# Reading a nanobody interface on a tetratricopeptide repeat protein

The surface this nanobody covers is a mostly helical face of a bacterial tetratricopeptide repeat protein. One part of it sets glutamates beside nonpolar side chains, while another mixes arginines with a histidine and several aromatic rings.

The target sequence: MTTFETLAERYERGVTFFEARDYITAAELLGTVSAEEPGNLAVRMLLARAYYHSAQLGRAEQELRKAVEQDPSDAYAHLLLGRTLQRQSRHGEGQGHLRLAAALSGEAAYAAFAP

The starting nanobody, 124 residues long: EVQLVESGGGVVQPGGSLRLSCAASGFTISSYFMYWYRQAAGIERELIASIGPTGLTFYADSVKGRFTISRDNSENTMYLQMNSLRAEDTGLYYCVKSPGNYPLDEEEEPLAHWGQGTLVTVSS

Co-folded model of the target and the binder:
């Protein structure tokens, strides 16, 4: 008999693969967690980042748009959405999100992304 | 204001041990992913260990079995116990706080909060 994995254990495996930079495996695990907990913003953001780093940019964008709907003031979600759009050559739309992220954060590091 | 103050670095012989501390203020360390990074001369910063809000730990292969990350939530302090030190462990060791309640990655390193670093020198 195989050992069953809880949802929390699956999430932590997803985090482990993410930190090991195995973004494809991380996205597979985190995708199943997000499907079971669609309102969990932390999982959604990590899934989006795994998609982003594994060049699944359309999927990353989809998750990030959901994330900004859940919390429109999340500077980090706007930053990553802007960068995702830039990687898709949608620079005008991407720049809008990058500037919004800088304005929301107040952090100097965010300003470096918003020309 | 977030502040991270590392201490415990120094000069040690190969095979020796050191314990690094990171005293944190302006936030609760158990609410974030916390990291030790190191930077050797001529090399990019590398993640060597992390501890997440649940206590989940991660270690780079180069330090696994020799280094132990831990925290004391009542002191708001993170530690790195470094055993069996080697010359290649020489470098500037940074305490790092993730920007939010999620793991850090390479592109988010400028958004994280970084300490000033504490120097570890392993030489005979």
């Amino acid at each position: 008999m195989t050992t069953f994995e809880t949802l929390a254990e699956r999430y932590e495996r997803g985090v482990t693969f993410f930190e090991a930079r195995d973004y494809i495996t991380a996205a597979e695990l985190l995708g199943t967690v997000s499907a079971e907990e669609p309102g969990n913003l932390a999982v959604r953001m990590l899934l989006a980042r795994a998609y982003y780093h594994s060049a699944q940019l359309g999927r990353a964008e989809q998750e990030l748009r959901k994330a900004v709907e859940q919390d429109p003031s999340d500077a980090y979600a706007h930053l990553l959405l802007g960068r995702t759009l830039q990687r898709q050559s949608r620079h005008g739309e991407g720049q809008g999100h990058l500037r919004l992220a800088a304005a929301l954060s107040g952090e100097a590091a965010y300003a470096a992304f918003a020309p | 204001e977030v502040q991270l103050v590392e201490s415990g670095g120094g000069v040690v012989q190969p095979g020796g041990s050191l314990r690094l501390s990171c005293a944190a203020s302006g936030f609760t360390i158990s609410s974030y992913f916390m990291y030790w990074y190191r930077q050797a001369a001529g090399i990019e910063r590398e993640l060597i260990a992390s501890i997440g809000p649940t206590g989940l730990t991660f270690y780079a292969d180069s330090v696994k079995g020799r280094f132990t990350i831990s925290r004391d939530n009542s002191e708001n302090t993170m530690y790195l116990q470094m055993n069996s030190l080697r010359a290649e462990d020489t470098g500037l060791y940074y305490c790092v706080k993730s920007p939010g309640n999620y793991p850090l990655d390479e592109e988010e390193e400028p958004l994280a909060h970084w300490g000033q670093g504490t120097l570890v020198t392993v030489s005979s």

The structures and binding outcomes here are all predictions, with no experimental measurements behind them. Residues are numbered sequentially along each chain, without an antibody numbering scheme. Every mutation is in the binder, and each variant is compared with the baseline, the best design so far.

## CDR3 and its partners in CDR1 and CDR2

Would you agree that P103F makes a better binder than the starting design? The prediction disagrees: it binds worse. In CDR3, P103 nestles against the target's V15, F18, E19 and L46, and its backbone hydrogen bonds to target R49. The variant cannot be placed reliably on the target. Phenylalanine may be too bulky here, and it gives up proline's constraint on the backbone.

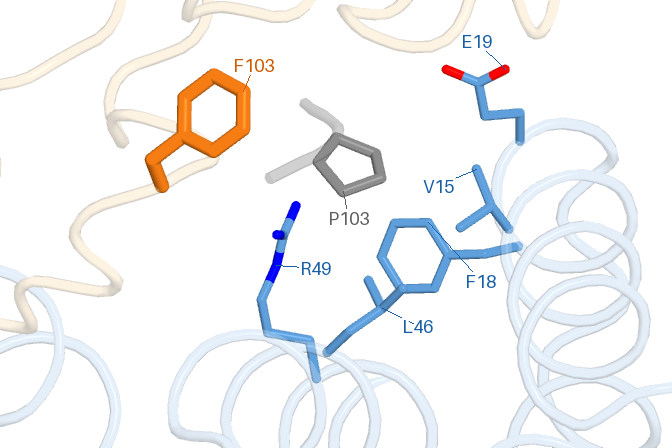
P103F laid onto the baseline pose near target V15, F18, E19, L46 and R49, with the old side chain gray, the new one orange and the target residues blue. Only one of the repeated predictions is pictured each time, with dashes for its possible hydrogen bonds; the text counts only contacts that most of the models share.

Should we expect Y102E with L111W to boost binding? No, expect a decline. Both original CDR3 residues rest on target Y76, and L111 also reaches the target's A109, Y110 and F113. No dependable pose emerges for the pair, so either the new charge or the larger ring could be responsible.

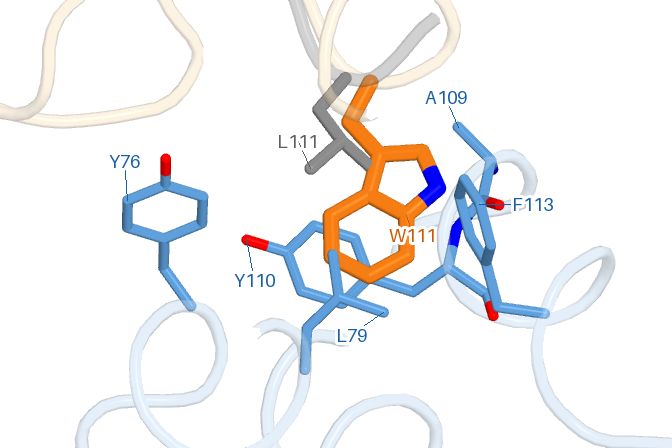
L111W laid onto the baseline pose, with target Y76, L79, A109, Y110 and F113.

How does S50K with P103N change affinity? It is predicted to lower it sharply. The binder's S50, in CDR2, hydrogen bonds to target E19. Lysine could pair with that glutamate but needs much more room, while asparagine puts a polar group in proline's largely nonpolar niche. The resulting pose is uncertain, and the two effects cannot be separated.

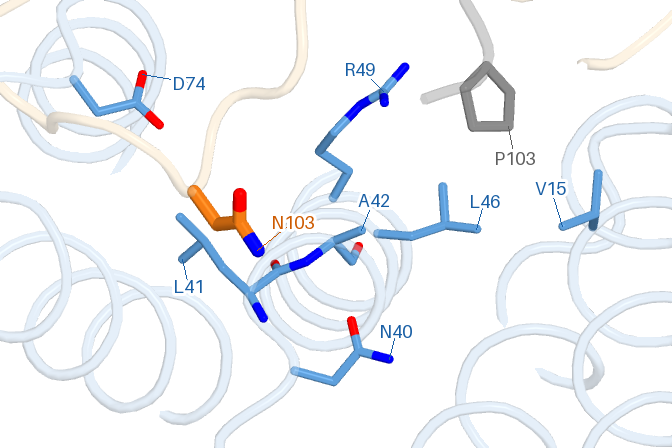
P103N superimposed on the baseline pose, with target residues including V15, L46 and R49.

Does the variant with F33W and Y102P bind more tightly than the baseline? No, less tightly, according to the prediction. F33, in CDR1, lies against target V15, and the binder's Y102 against target Y76. Tryptophan might crowd the first site, or proline might bend CDR3, but there is no trustworthy pose to check either idea.

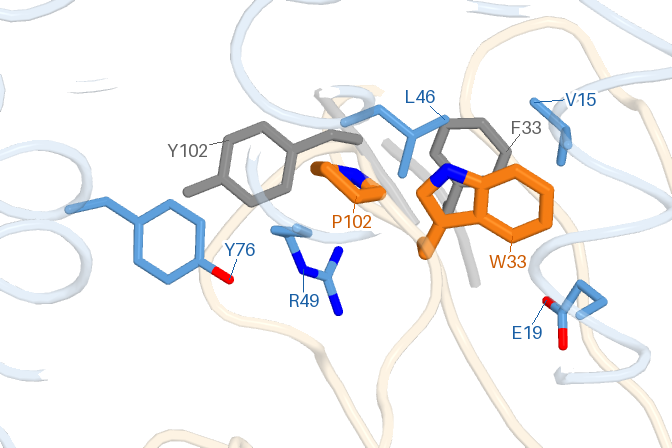
F33W and Y102P, with target V15, E19, L46, R49 and Y76.

Were the binder to carry Y35K, how would it fare? Its predicted binding is worse. The binder's Y35, in CDR1, hydrogen bonds to target E19, and with lysine there the complex has no clear arrangement. An opposite charge on a flexible chain seems a poor substitute for a hydroxyl held in place by a ring.

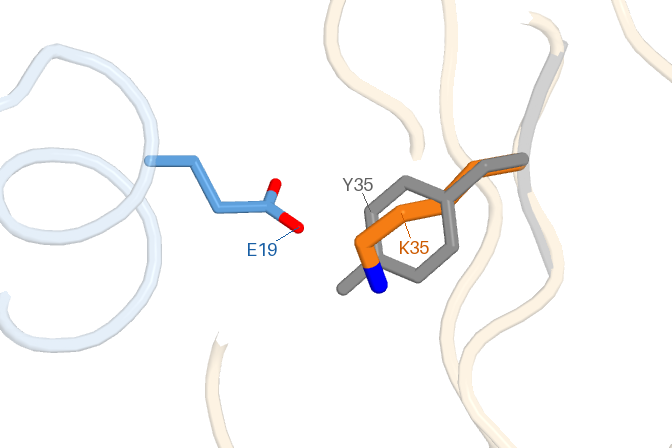
Y35K laid onto the baseline pose beside target E19.

## Around the target's arginines

Which direction does binding move with E107R? Steeply downward, in the prediction. E107, in CDR3, lies against the target's Y52, H53 and R83. It hydrogen bonds to Y52 and holds R83 through both a salt bridge and a backbone hydrogen bond. The variant finds no convincing pose, plausibly because it sets one arginine against another.

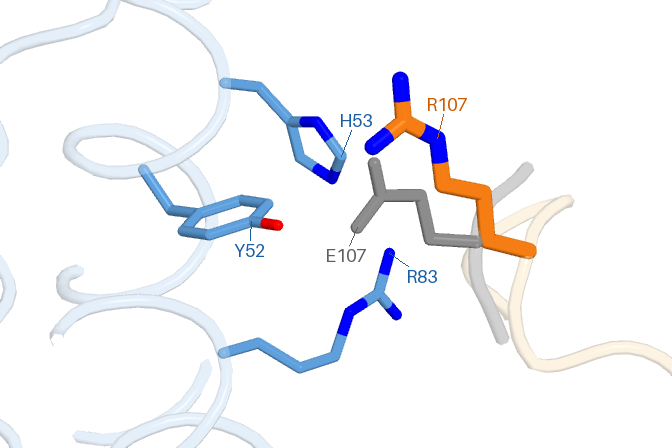
E107R, with target Y52, H53 and R83.

Is it fair to say that N101K improves on the baseline? No, it is predicted to bind far worse. N101, in CDR3, has no lasting contact with the target and the variant's placement is unresolved, so contacts do not explain the drop. The asparagine may help shape the loop.

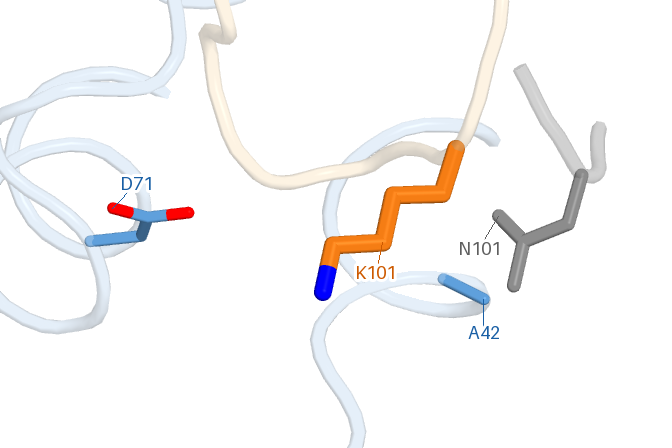
N101K superimposed on the baseline pose, with target A42 and D71.

Can we expect a boost from S50Y with E106F? No, a decline is predicted. In the baseline, binder S50 hydrogen bonds to target E19, and binder E106 forms a salt bridge with R21 in a target loop. Phenylalanine cannot make that bridge, and tyrosine may not fit in serine's space. Either could matter, and the new contacts are uncertain.

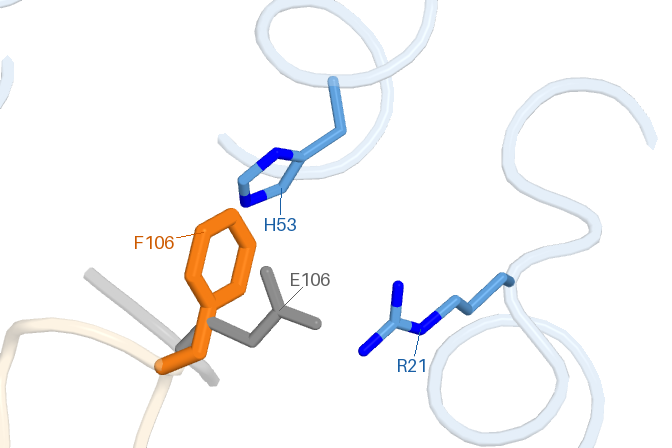
E106F, with target R21 and H53.

## CDR3 beside target Y76

What does Y102G do to affinity? It probably raises it, going by the prediction. The binder loses the ring that rested on target Y76, and the glycine only grazes target R49. Those contacts do not account for a gain, though glycine's flexibility might let CDR3 settle more comfortably. This variant becomes the baseline.

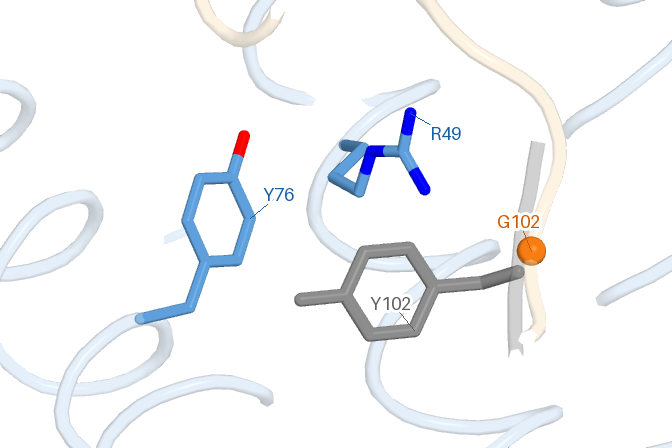
Y102G, with target R49 and Y76.

Does G102Y with E109R bind more tightly than this new baseline? Yes, it is computed to bind more tightly, and both mutations carry forward. The restored tyrosine rests on target Y76 again, while binder position 109, also in CDR3, makes no steady contact before or after.

The surrounding loop adjusts. Binder D105 gains a salt bridge to target R83, binder E108 now leans on that arginine, and binder E107 recovers its hydrogen bond to target Y52. In exchange, the binder's P103 and D105 lose touch with target V15 and F18 respectively, and E108 loses its salt bridge to target R49. The design now differs from the start only by E109R, so that mutation accounts for the net gain, perhaps by easing repulsion within a very acidic loop.

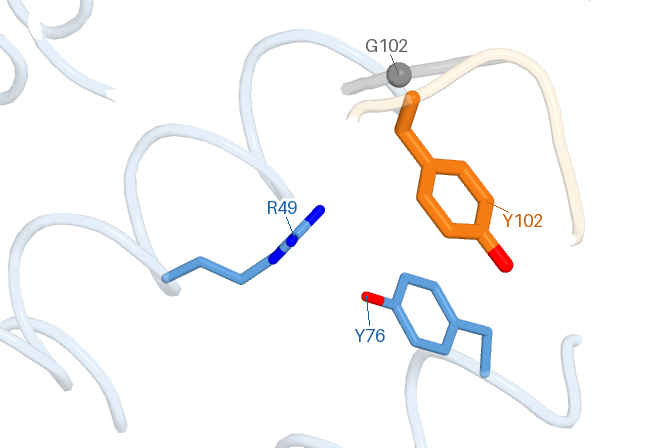
G102Y, with target R49 and Y76.

## The target's V15 patch and the flanks of CDR3

If the binder carried F33R, how would it compare with the baseline? It is expected to bind worse. The arginine keeps phenylalanine's contact with target V15 and adds salt bridges to target E12 and E19. Binder L47 also reaches target E19, and binder T54 gains contacts with target A8 and E12. However, binder L56 leaves target V15, and the binder's D105 and E106 lose their salt bridges to target R83 and R21 respectively. The local gains seem to come at the expense of CDR3's fit.

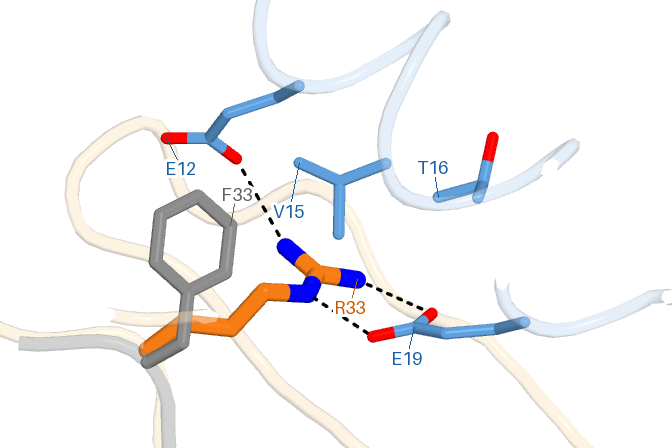
F33R, with the baseline binder laid onto the new pose beside target E12, V15, T16 and E19.

Which way does binding go with P103V? Far downward, by prediction. The baseline proline touches target F18 and L46 and keeps its backbone hydrogen bond to target R49. Valine is nonpolar and similar in size, yet yields no reliable pose, which suggests that proline's backbone geometry matters here.

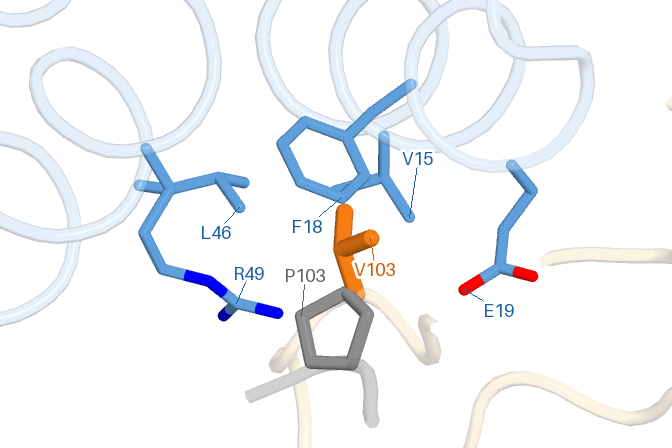
P103V, with target V15, F18, E19, L46 and R49.

Would you agree that P110K makes a better binder than the baseline? The prediction agrees, and P110K is kept. Proline and lysine alike only brush target A109 from this CDR3 position. The new contact is elsewhere, as binder Y35 now presses against its hydrogen-bond partner, target E19. A freer or less acidic loop could be the cause, but the contacts leave that open.

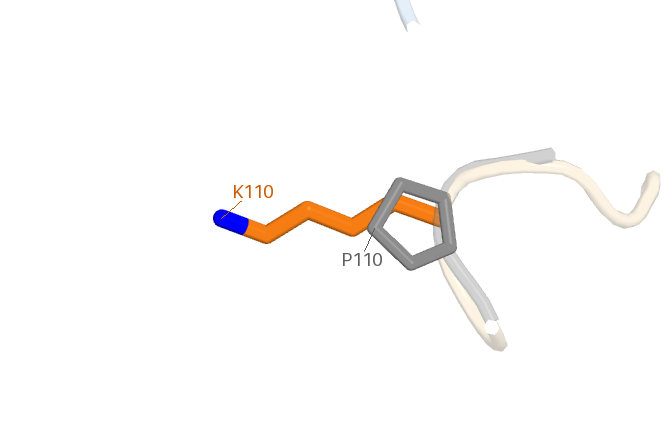
P110K, with no target residue near enough to be drawn.

Should we expect N101P to strengthen binding? No, expect a large decline. The binder's N101 still has no steady partner on the target, and the variant has no well-defined pose. With lysine and proline both faring badly, a structural role for this asparagine is a reasonable inference.

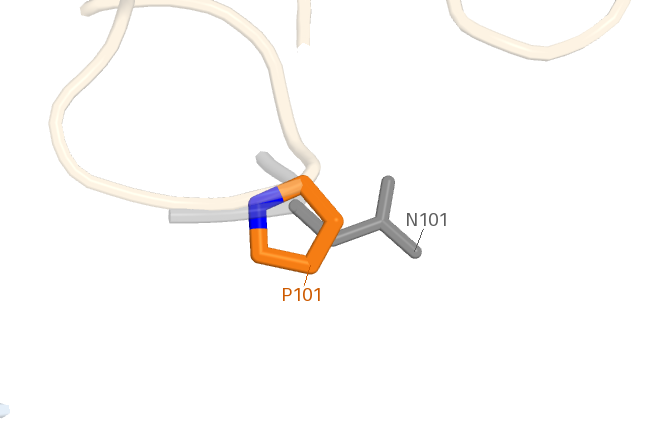
N101P laid onto the baseline pose, with no target residue close enough to show.

How does F33M affect affinity? It is predicted to lower it greatly. Methionine is hydrophobic too, but it replaces the flat ring on target V15 with a flexible chain, and the binder's placement becomes uncertain. Together with F33R, this suggests that the ring's shape matters.

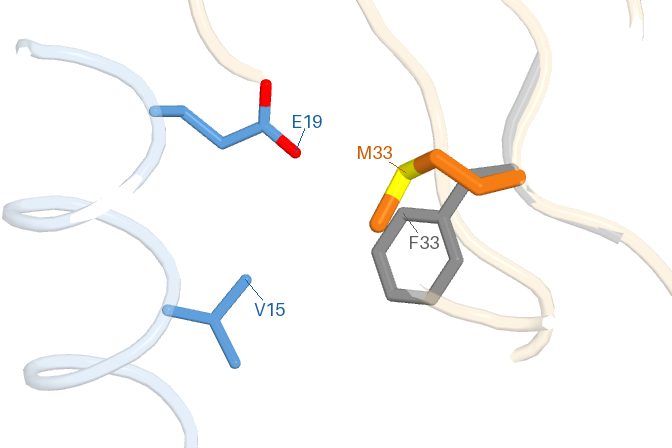
F33M superimposed on the baseline pose, with target V15 and E19.

## Polar contacts at target E19 and R49

Does Y35F with F58Y hold the target more tightly than the baseline does? No, its modelled binding is much weaker. Y35F removes the hydroxyl that bonds to target E19, while F58Y adds one to a CDR2 ring lying on target E19 and A20. The lost hydrogen bond is a plausible cause, but the mutations come together and no reliable pose shows their effects.

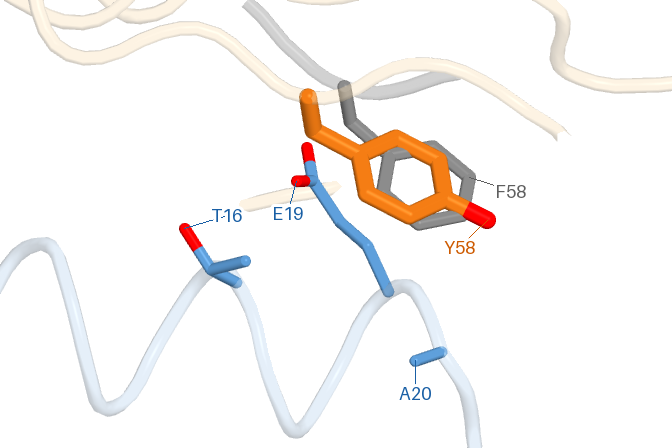
F58Y, with target T16, E19 and A20.

Were the binder to carry D105E, how would it fare? Far worse than the baseline, the prediction says. Glutamate keeps aspartate's salt bridge to target R49 and hydrogen bond to target H53, but loses the bridge to target R83. Although binder K110 gains contact with target A112, the binder's Y35, P103 and E106 lose their packing against target E19, F18 and R21 respectively. One extra methylene appears enough to disturb the wider fit.

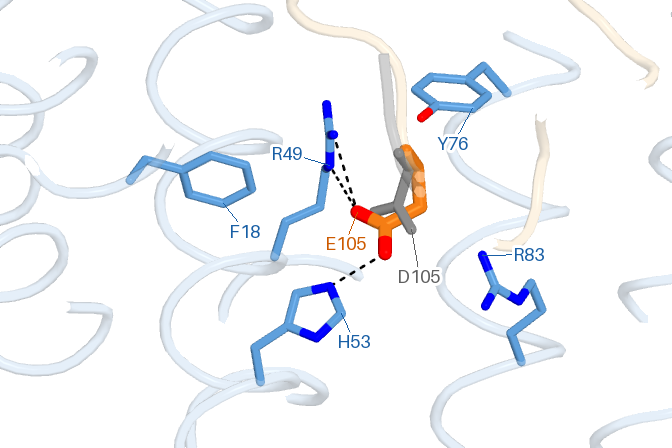
D105E, with target F18, R49, H53, Y76 and R83.

## The whole interface

The best design differs from the start by E109R and P110K, and it is predicted to bind far better.

Its sequence: EVQLVESGGGVVQPGGSLRLSCAASGFTISSYFMYWYRQAAGIERELIASIGPTGLTFYADSVKGRFTISRDNSENTMYLQMNSLRAEDTGLYYCVKSPGNYPLDEEERKLAHWGQGTLVTVSS

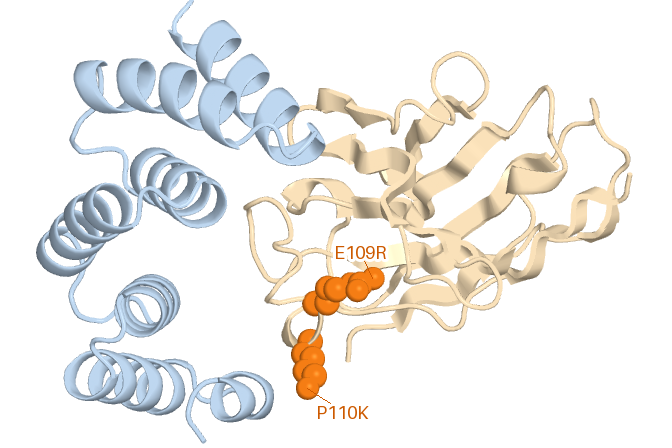
The final complex, with the target pale blue, the binder pale orange and the side chains changed by E109R and P110K as orange spheres.

The predictions favor a CDR3 that meets the target's arginines with acids. That means a short aspartate at binder position 105, between target R49 and R83, and glutamates at 106 for target R21 and at 107 and 108 for target R83. They also favor keeping the binder's N101 and P103, probably for loop shape. Binder L111 covers target A109, Y110 and F113, although it is never changed alone, while the ring at binder position 102 appears dispensable.

Around target V15 and E19, the favored binder has phenylalanine at 33 and a hydrogen-bonding tyrosine at 35, supported by T54, L56 and F58 in CDR2. Positive charge is favored at binder positions 109 and 110, which hardly contact the target. The predictions argue against putting it at 33 or 35 just because a target glutamate is near, against reversing the charge at 107, and against assuming that a similar side chain will do at 33, 103 or 105.